# Design review: a minibinder against a Bacillales restriction endonuclease

Target, a restriction endonuclease from Bacillales or possibly one domain of it: MRKSGMERFLVKGAETDLNLLEFWQWNQSDLLSNALRGTLAEFIVAKAVNAINRVRIEWDAYDLVTPSGIKIEVKSAAYVQSWAQTKNSIISFGIAPAKGWEASTNTYAAETMRSADVYVFCLLHEQDRSVVNPLNLDQWEFLVLSTEQMNREKRNQKTIGLNSLLKMKPVRIGFLGLDVAVQEVMTG

Starting binder, 65 residues: GVSQETLDYIRELLRGRNGDEDFYNQLQDHLRQFDDDDLDAALDAVIDVYEQYYGEDFDYEGPNR

Structure prediction before any mutation:
Amino acid sequence: MRKSGMERFLVKGAETDLNLLEFWQWNQSDLLSNALRGTLAEFIVAKAVNAINRVRIEWDAYDLVTPSGIKIEVKSAAYVQSWAQTKNSIISFGIAPAKGWEASTNTYAAETMRSADVYVFCLLHEQDRSVVNPLNLDQWEFLVLSTEQMNREKRNQKTIGLNSLLKMKPVRIGFLGLDVAVQEVMTG
Amino acid sequence: GVSQETLDYIRELLRGRNGDEDFYNQLQDHLRQFDDDDLDAALDAVIDVYEQYYGEDFDYEGPNR
């Protein structure tokens, strides 16, 4: 069930002047923090592909589902972080197959697997801290690969650096072309 | 393949890790020494050593605590 943000905190059964939106603003204003930027990237992709997931759910085997049923895993990285960096970050993404879910029943060896159909790697590519803005969709690039290609080329690899990812020749696209790119990777 | 000396350095660096910025800056500086495939191997090695040491996944995106 989706909250509006206008729901109030209660004390002894009575509504206070505090509402959920104030908590969100307090907790979720630093869009460069690692956890929140990752969640923001999921939201950006969700809107780009018109995902049917109306509320983010932790612990799902994949992040998003498109209206046509394409399951998407979203990864994000940024050069500029919220913490005091001496130099901009090396770009890497986690690509490990997940444990604990099986297409077959048995497993611990249990086949760790990549449950999504498509990976969307979101790079916040602005490198100048004075102008970085995660809400500026022109500062994001999306790198799209099928899970089939990921399994073929990087079966058990846990992380991938940017140059290695680019050598896989992903579809590289901006926000407005992302939906088409996701669909094209599925037919290729 | 990463060398045993690289693995030992990663282990020593992670031994003092509590999510501080100095740890992340040192790790990033060390990783800059690797190119393409060697970087991928080093990144995986950090994940493996961290999981062995702390029993949880390592987050390359920086301190969250």

The site has three parts. Binder helix 2 follows a target loop from W83 to I90. Helix 3 and the loop before it bring acidic side chains to target Q157 through K167. The binder's C-terminal loop reaches target N34, R37 and W83. Every structure and binding outcome here comes from computation, not measurement.

Each variant is made from, and compared with, the best design so far, called the reference.

## E21S and P63I

Binder E21, in helix 2, lies against target W83 and A84 and hydrogen-bonds to the A84 backbone. Binder P63, in the C-terminal loop, also rests on W83. For the E21S and P63I variant, predicted affinity declines.

S21 keeps only the tryptophan contact, while I63 leaves it and grazes target N34 and S92. A weaker hold on this target loop probably contributes, though neither change is isolated.

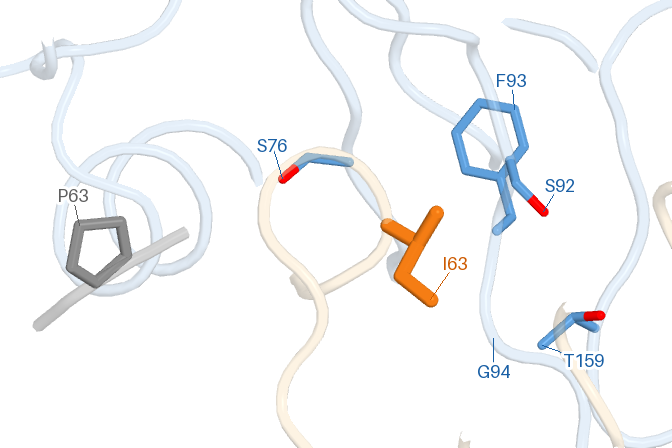
P63I near target S76, S92, F93 and T159, with the old binder laid onto the new pose (old side chain gray, new orange, target residues blue). Dashes in these pictures mark polar contacts in a single prediction; the text follows the consensus of the predictions, so the two can differ.

## L43Q

Binder L43, in helix 3, sits against target S92 and T159. The L43Q change compromises predicted affinity for the target.

Q43 still meets target T159 and hydrogen-bonds to S92, but helix 2 loses contacts with target A84 and T86. The new bond may not repay the cost of taking a polar amide out of water.

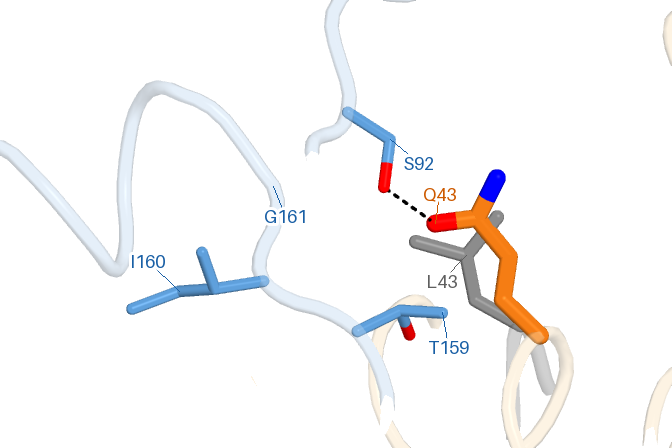
L43Q beside target S92, T159, I160 and G161.

## E61D

Binder E61, in the C-terminal loop, touches target N34, forms a salt bridge with R37 and bonds to W83 through its own backbone. The binder bearing E61D is predicted to stick about as well as the reference, which stays unchanged.

D61 keeps these interactions and adds a hydrogen bond to target Q81. Binder I47 and P63 lose contact with target T159 and W83, respectively, so gains and losses may cancel.

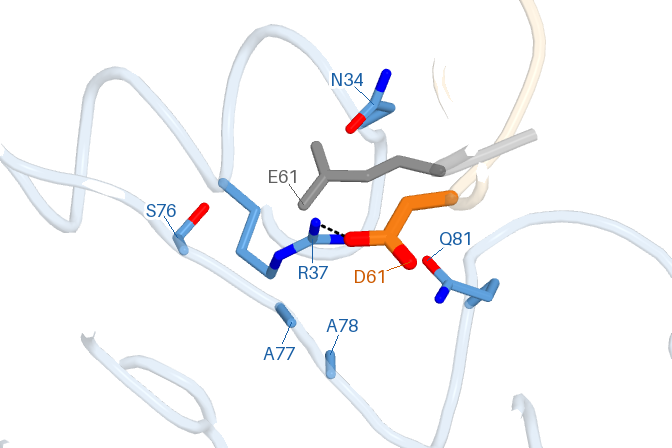
E61D among target N34, R37, A77 and Q81.

## D36Q and D44Q

Binder D36, just before helix 3, hydrogen-bonds to target N163 and pairs with K167. Binder D44, within that helix, bonds to the backbone of target K158 and T159 and to the T159 side chain. D36Q with D44Q is expected to make a looser binder than the reference.

The variant cannot be placed reliably on the target, so its contacts are unknown. Two lost negative charges or the longer side chains could be responsible.

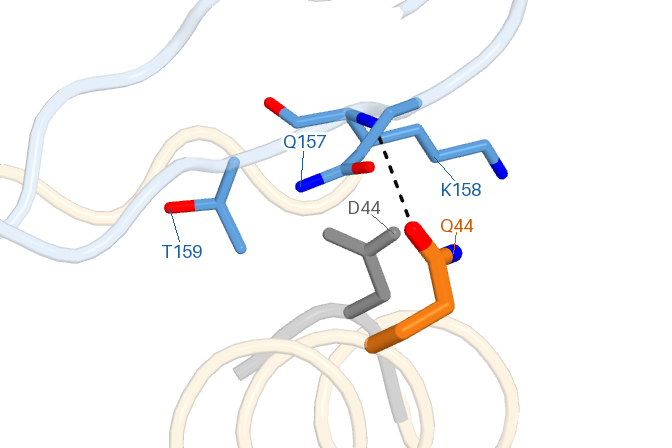
D44Q with target Q157, K158 and T159.

## E21N and P63Y

Binder E21 and P63 both touch target W83, and E21 also holds the target's A84 backbone. In the prediction, E21N with P63Y is a large setback.

No dependable binding geometry emerges. Asparagine shortens the reach at position 21, and tyrosine adds bulk while removing proline's backbone restraint; either could disturb the fit around the tryptophan.

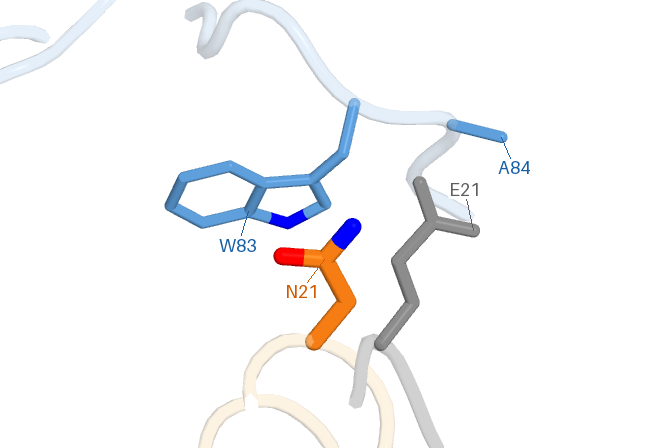
E21N with target W83 and A84.

## E61Q

This change keeps the size of binder E61 but removes the charge that pairs with target R37, next to N34. For the E61Q variant, computed affinity improves, and it becomes the reference.

Q61 hydrogen-bonds to target R37, Q81 and the S92 backbone, and lies against N34 and A77. Its own backbone bonds to target Q81 and W83. An amide both donates and accepts hydrogen bonds, which may suit this polar pocket.

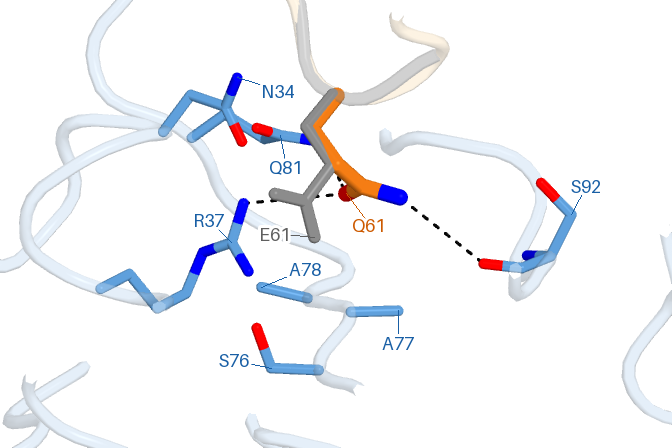
E61Q among target N34, R37, A77, Q81 and S92.

## D36T and N64H

Binder D36 now bonds to target N163 and S164 and pairs with K167, while binder N64, near the C-terminus, has no lasting contact. D36T with N64H leaves predicted affinity about the same and is not carried forward.

T36 nestles against the same target residues, and H64 only brushes target N34. Close packing by a small polar residue may make up for the lost bonds. Binder E51 also loses its salt bridge to target K158.

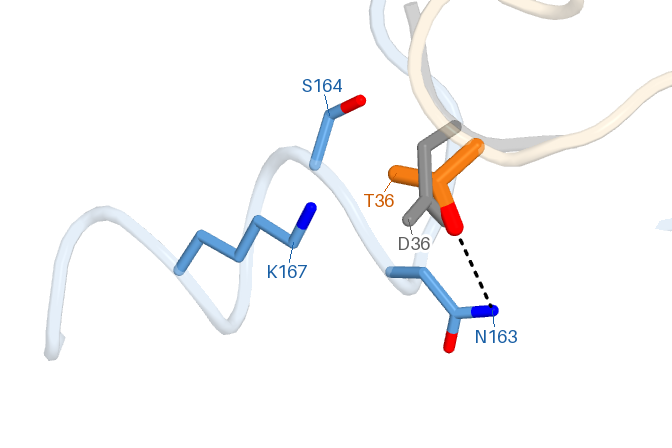
D36T beside target N163, S164 and K167.

## Q61E and G62S

Binder Q61 bonds to target R37, Q81, W83 and S92, and its neighbor G62 lightly touches target N34 and W83. The binder bearing Q61E and G62S is modelled to stick about as well as the reference, so Q61 and G62 stay.

E61 regains the salt bridge to target R37 and bonds to Q81 and the A78 backbone; S62 skims target N34. Reversing E61Q alone should cost something, so serine may compensate, although its contacts do not show how.

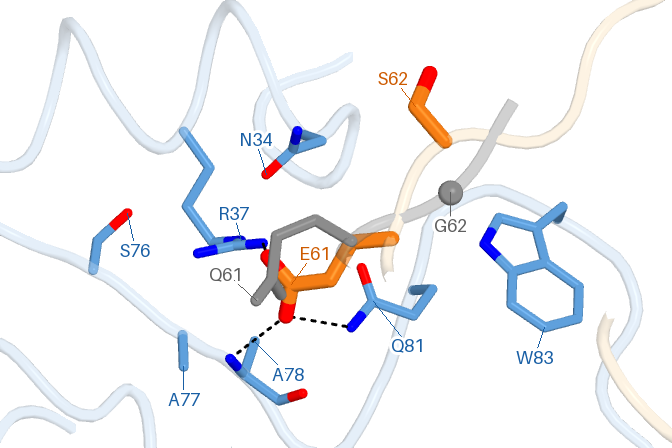
Q61E and G62S near target N34, R37, A78, Q81 and W83.

## R17Y and I47A

Binder R17 lies in a loop with no stable target contact, and I47, in helix 3, only grazes target K158 and T159. R17Y with I47A is predicted to make a tighter binder, and both changes enter the reference.

Y17 still has no regular partner, and A47 just reaches target K158. Elsewhere, binder N25 meets target W83, binder Q28 meets target S89, and binder Y60 hydrogen-bonds to target T159, while Q61 loses its bond to target R37. The smaller alanine may let neighbors settle, but its effect cannot be separated from that of R17Y.

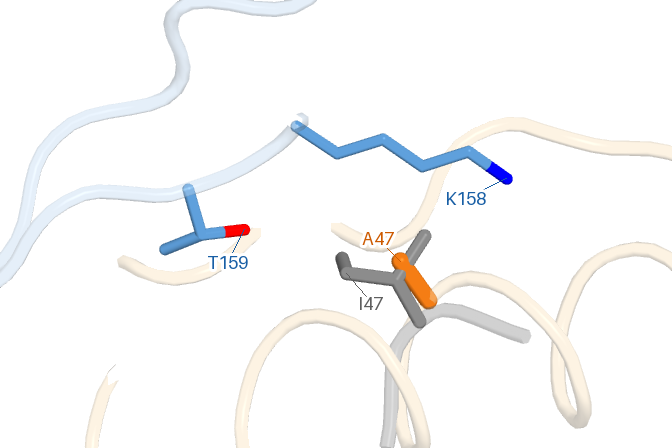
I47A beside target K158 and T159.

## L31M and R32Q

In helix 2, binder L31 brushes target I90. Binder R32 lies against target K87 and I90 and bonds to the N88 backbone, despite K87's like charge. In sum, L31M with R32Q is a predicted setback.

M31 remains marginal. Q32 keeps the packing and removes the repulsion but loses the backbone bond, and helix 2 sheds contacts with target W83, A84 and Q85. Arginine's bond may be worth more than its charge costs, though methionine could also contribute.

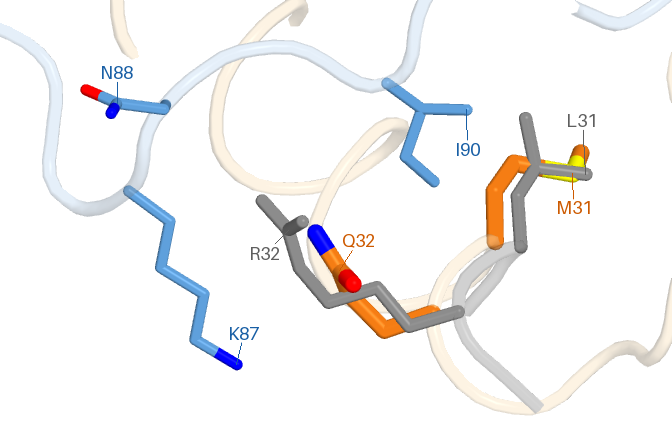
R32Q and L31M with target K87, N88 and I90.

## L43F and D59S

Binder L43 rests on target T159, and binder D59, in the C-terminal loop, hydrogen-bonds to target N34. For the L43F and D59S variant, modelled affinity declines.

S59 keeps that bond, and F43 spreads across target S92, T159 and G161. Binder Y60, however, loses its bond to T159, suggesting that the ring disturbs its surroundings.

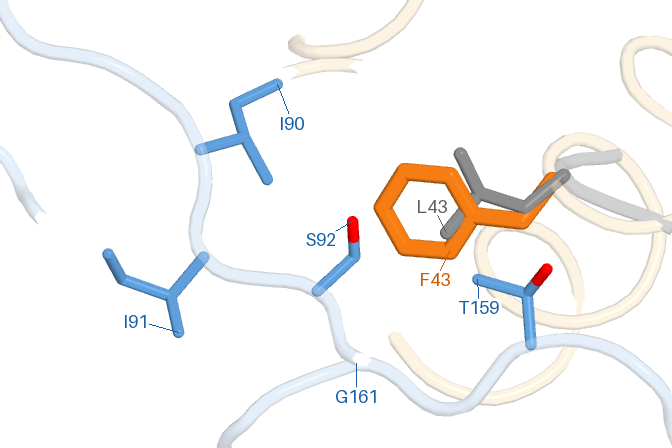
L43F among target I90, S92, T159 and G161.

## Y60E

Binder Y60, in the C-terminal loop, lies against target T159 and hydrogen-bonds to it. The Y60E change lowers computed affinity for the target.

E60 touches and bonds to target S92 instead, and helix 2 loses contacts with target W83, A84 and Q85. A carboxylate probably covers this surface less well than an aromatic ring and costs more to bury.

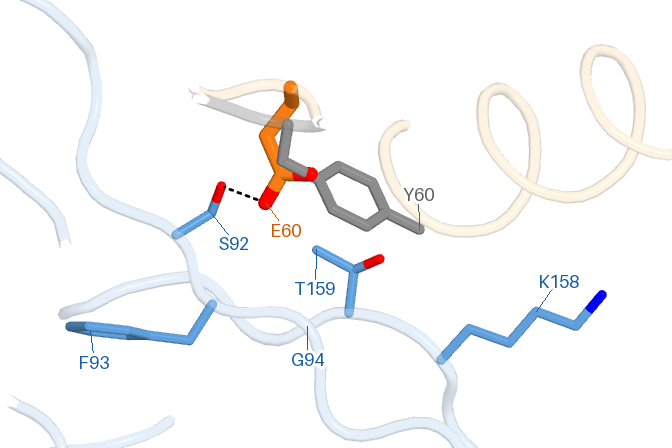
Y60E near target S92, F93, K158 and T159.

## D36I and D37S

Binder D36 touches target N163 and pairs with K167, while D37, at the start of helix 3, grazes target S164. The binder bearing D36I and D37S is predicted to stick far worse than the reference.

Its placement is too uncertain to read contacts from. Removing two acids and presenting a hydrophobic group to this polar patch is a plausible cause.

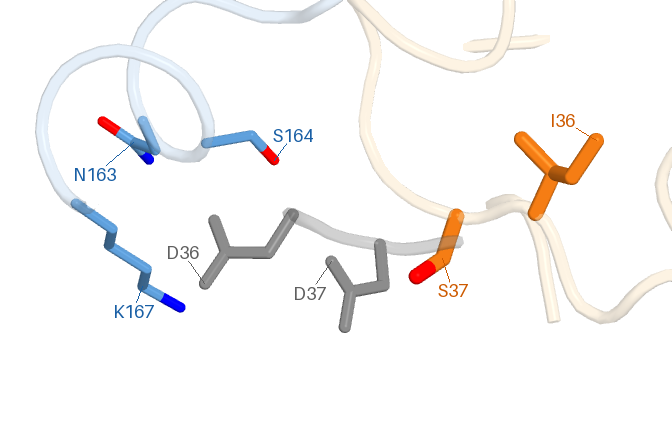
D36I and D37S near target N163, S164 and K167, with the variant laid onto the earlier design's pose.

## D44A and D48E

In helix 3, binder D44 hydrogen-bonds to target K158 and T159, and D48 forms a salt bridge with that lysine. D44A with D48E is expected to loosen binding relative to the reference.

A44 scarcely reaches target T159, and E48 finds no steady partner. Binder D40 loses its bond to target Q157, and binder L43 and Y60 each lose an interaction with T159. Giving up both holds on target K158 may outweigh the bonds that binder Q61 gains.

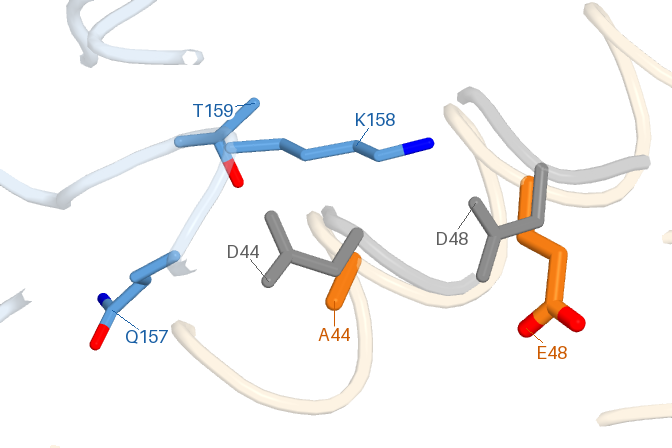
D44A and D48E with target Q157, K158 and T159.

## L43F

Binder L43, resting on target T159, now changes to phenylalanine with D59 left intact. The computed result for L43F is a setback.

F43 again covers target S92, T159 and G161, while binder N25 loses contact with target W83 and Q85. The ring is therefore unfavorable on its own, perhaps because its bulk shifts how the helices sit.

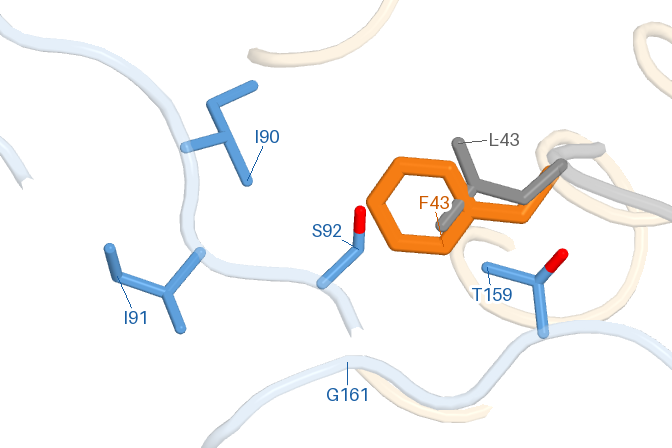
L43F alone, beside target I90, S92, T159 and G161.

## L43V and D44G

Binder L43 touches target T159, and the adjacent D44 bonds to target K158 and T159. For the L43V and D44G variant, predicted affinity improves, and it becomes the reference.

V43 keeps its contact, while G44 gives up the aspartate's bonds. Binder L39 now meets target I90, and binder Y60 moves from target T159 to lie on S92 and bond to the I90 backbone. Smaller residues may allow a closer fit that outweighs the lost bonds, but the credit belongs to the pair.

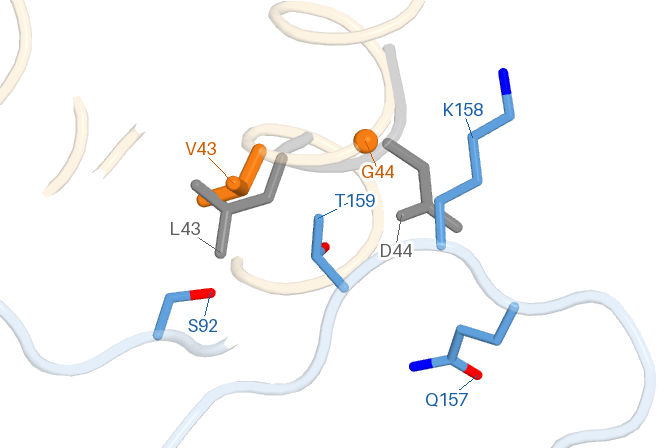
D44G and L43V near target S92, Q157, K158 and T159.

## Y24V

Binder Y24, in helix 2, lies against target W83. The Y24V change severely compromises predicted affinity.

The model finds no trustworthy bound arrangement. Valine probably cannot replace the ring's broad contact with tryptophan, and it may also destabilize this helix.

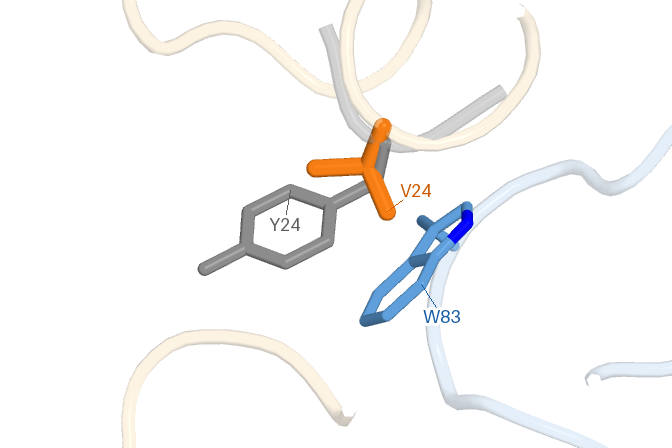
Y24V with target W83.

## The resulting design and what the target wants

The best design carries R17Y, L43V, D44G, I47A and E61Q. Its interface is modelled with confidence, and its predicted binding is far better than the starting binder's.

Final sequence: GVSQETLDYIRELLRGYNGDEDFYNQLQDHLRQFDDDDLDAAVGAVADVYEQYYGEDFDYQGPNR

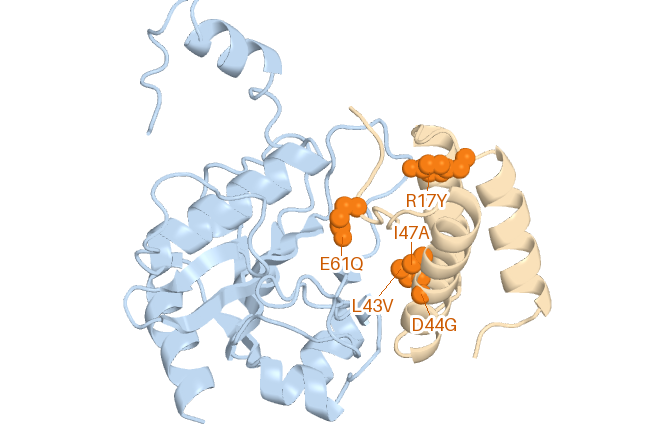
The final complex, with the target pale blue, the binder pale orange and side chains that differ from the start as orange spheres.

Along the target's W83 loop, the predictions favor an aromatic ring at binder position 24, the clearest result from a single change. They also favor keeping binder E21, R32 and P63, although each is tested only in paired changes. Binder N25 and Q28 bond to this loop's backbone and remain untested.

Facing target T159, the predictions favor a modest hydrophobic residue at binder position 43, rather than glutamine or phenylalanine. Small residues at 44 and 47 do well in the combinations retained, but alanine at 44 with D48E does not. Binder position 36 appears to prefer a short polar residue, aspartate or threonine, and the best design keeps D37, the untested D40, and D48 opposite target K158.

In the binder's C-terminal loop, they favor tyrosine over glutamate at 60 and glutamine at 61, where acids are also tolerated. Overall, the predictions argue against thinning the contacts around target W83, crowding target T159, or removing binder D36 together with a second acid.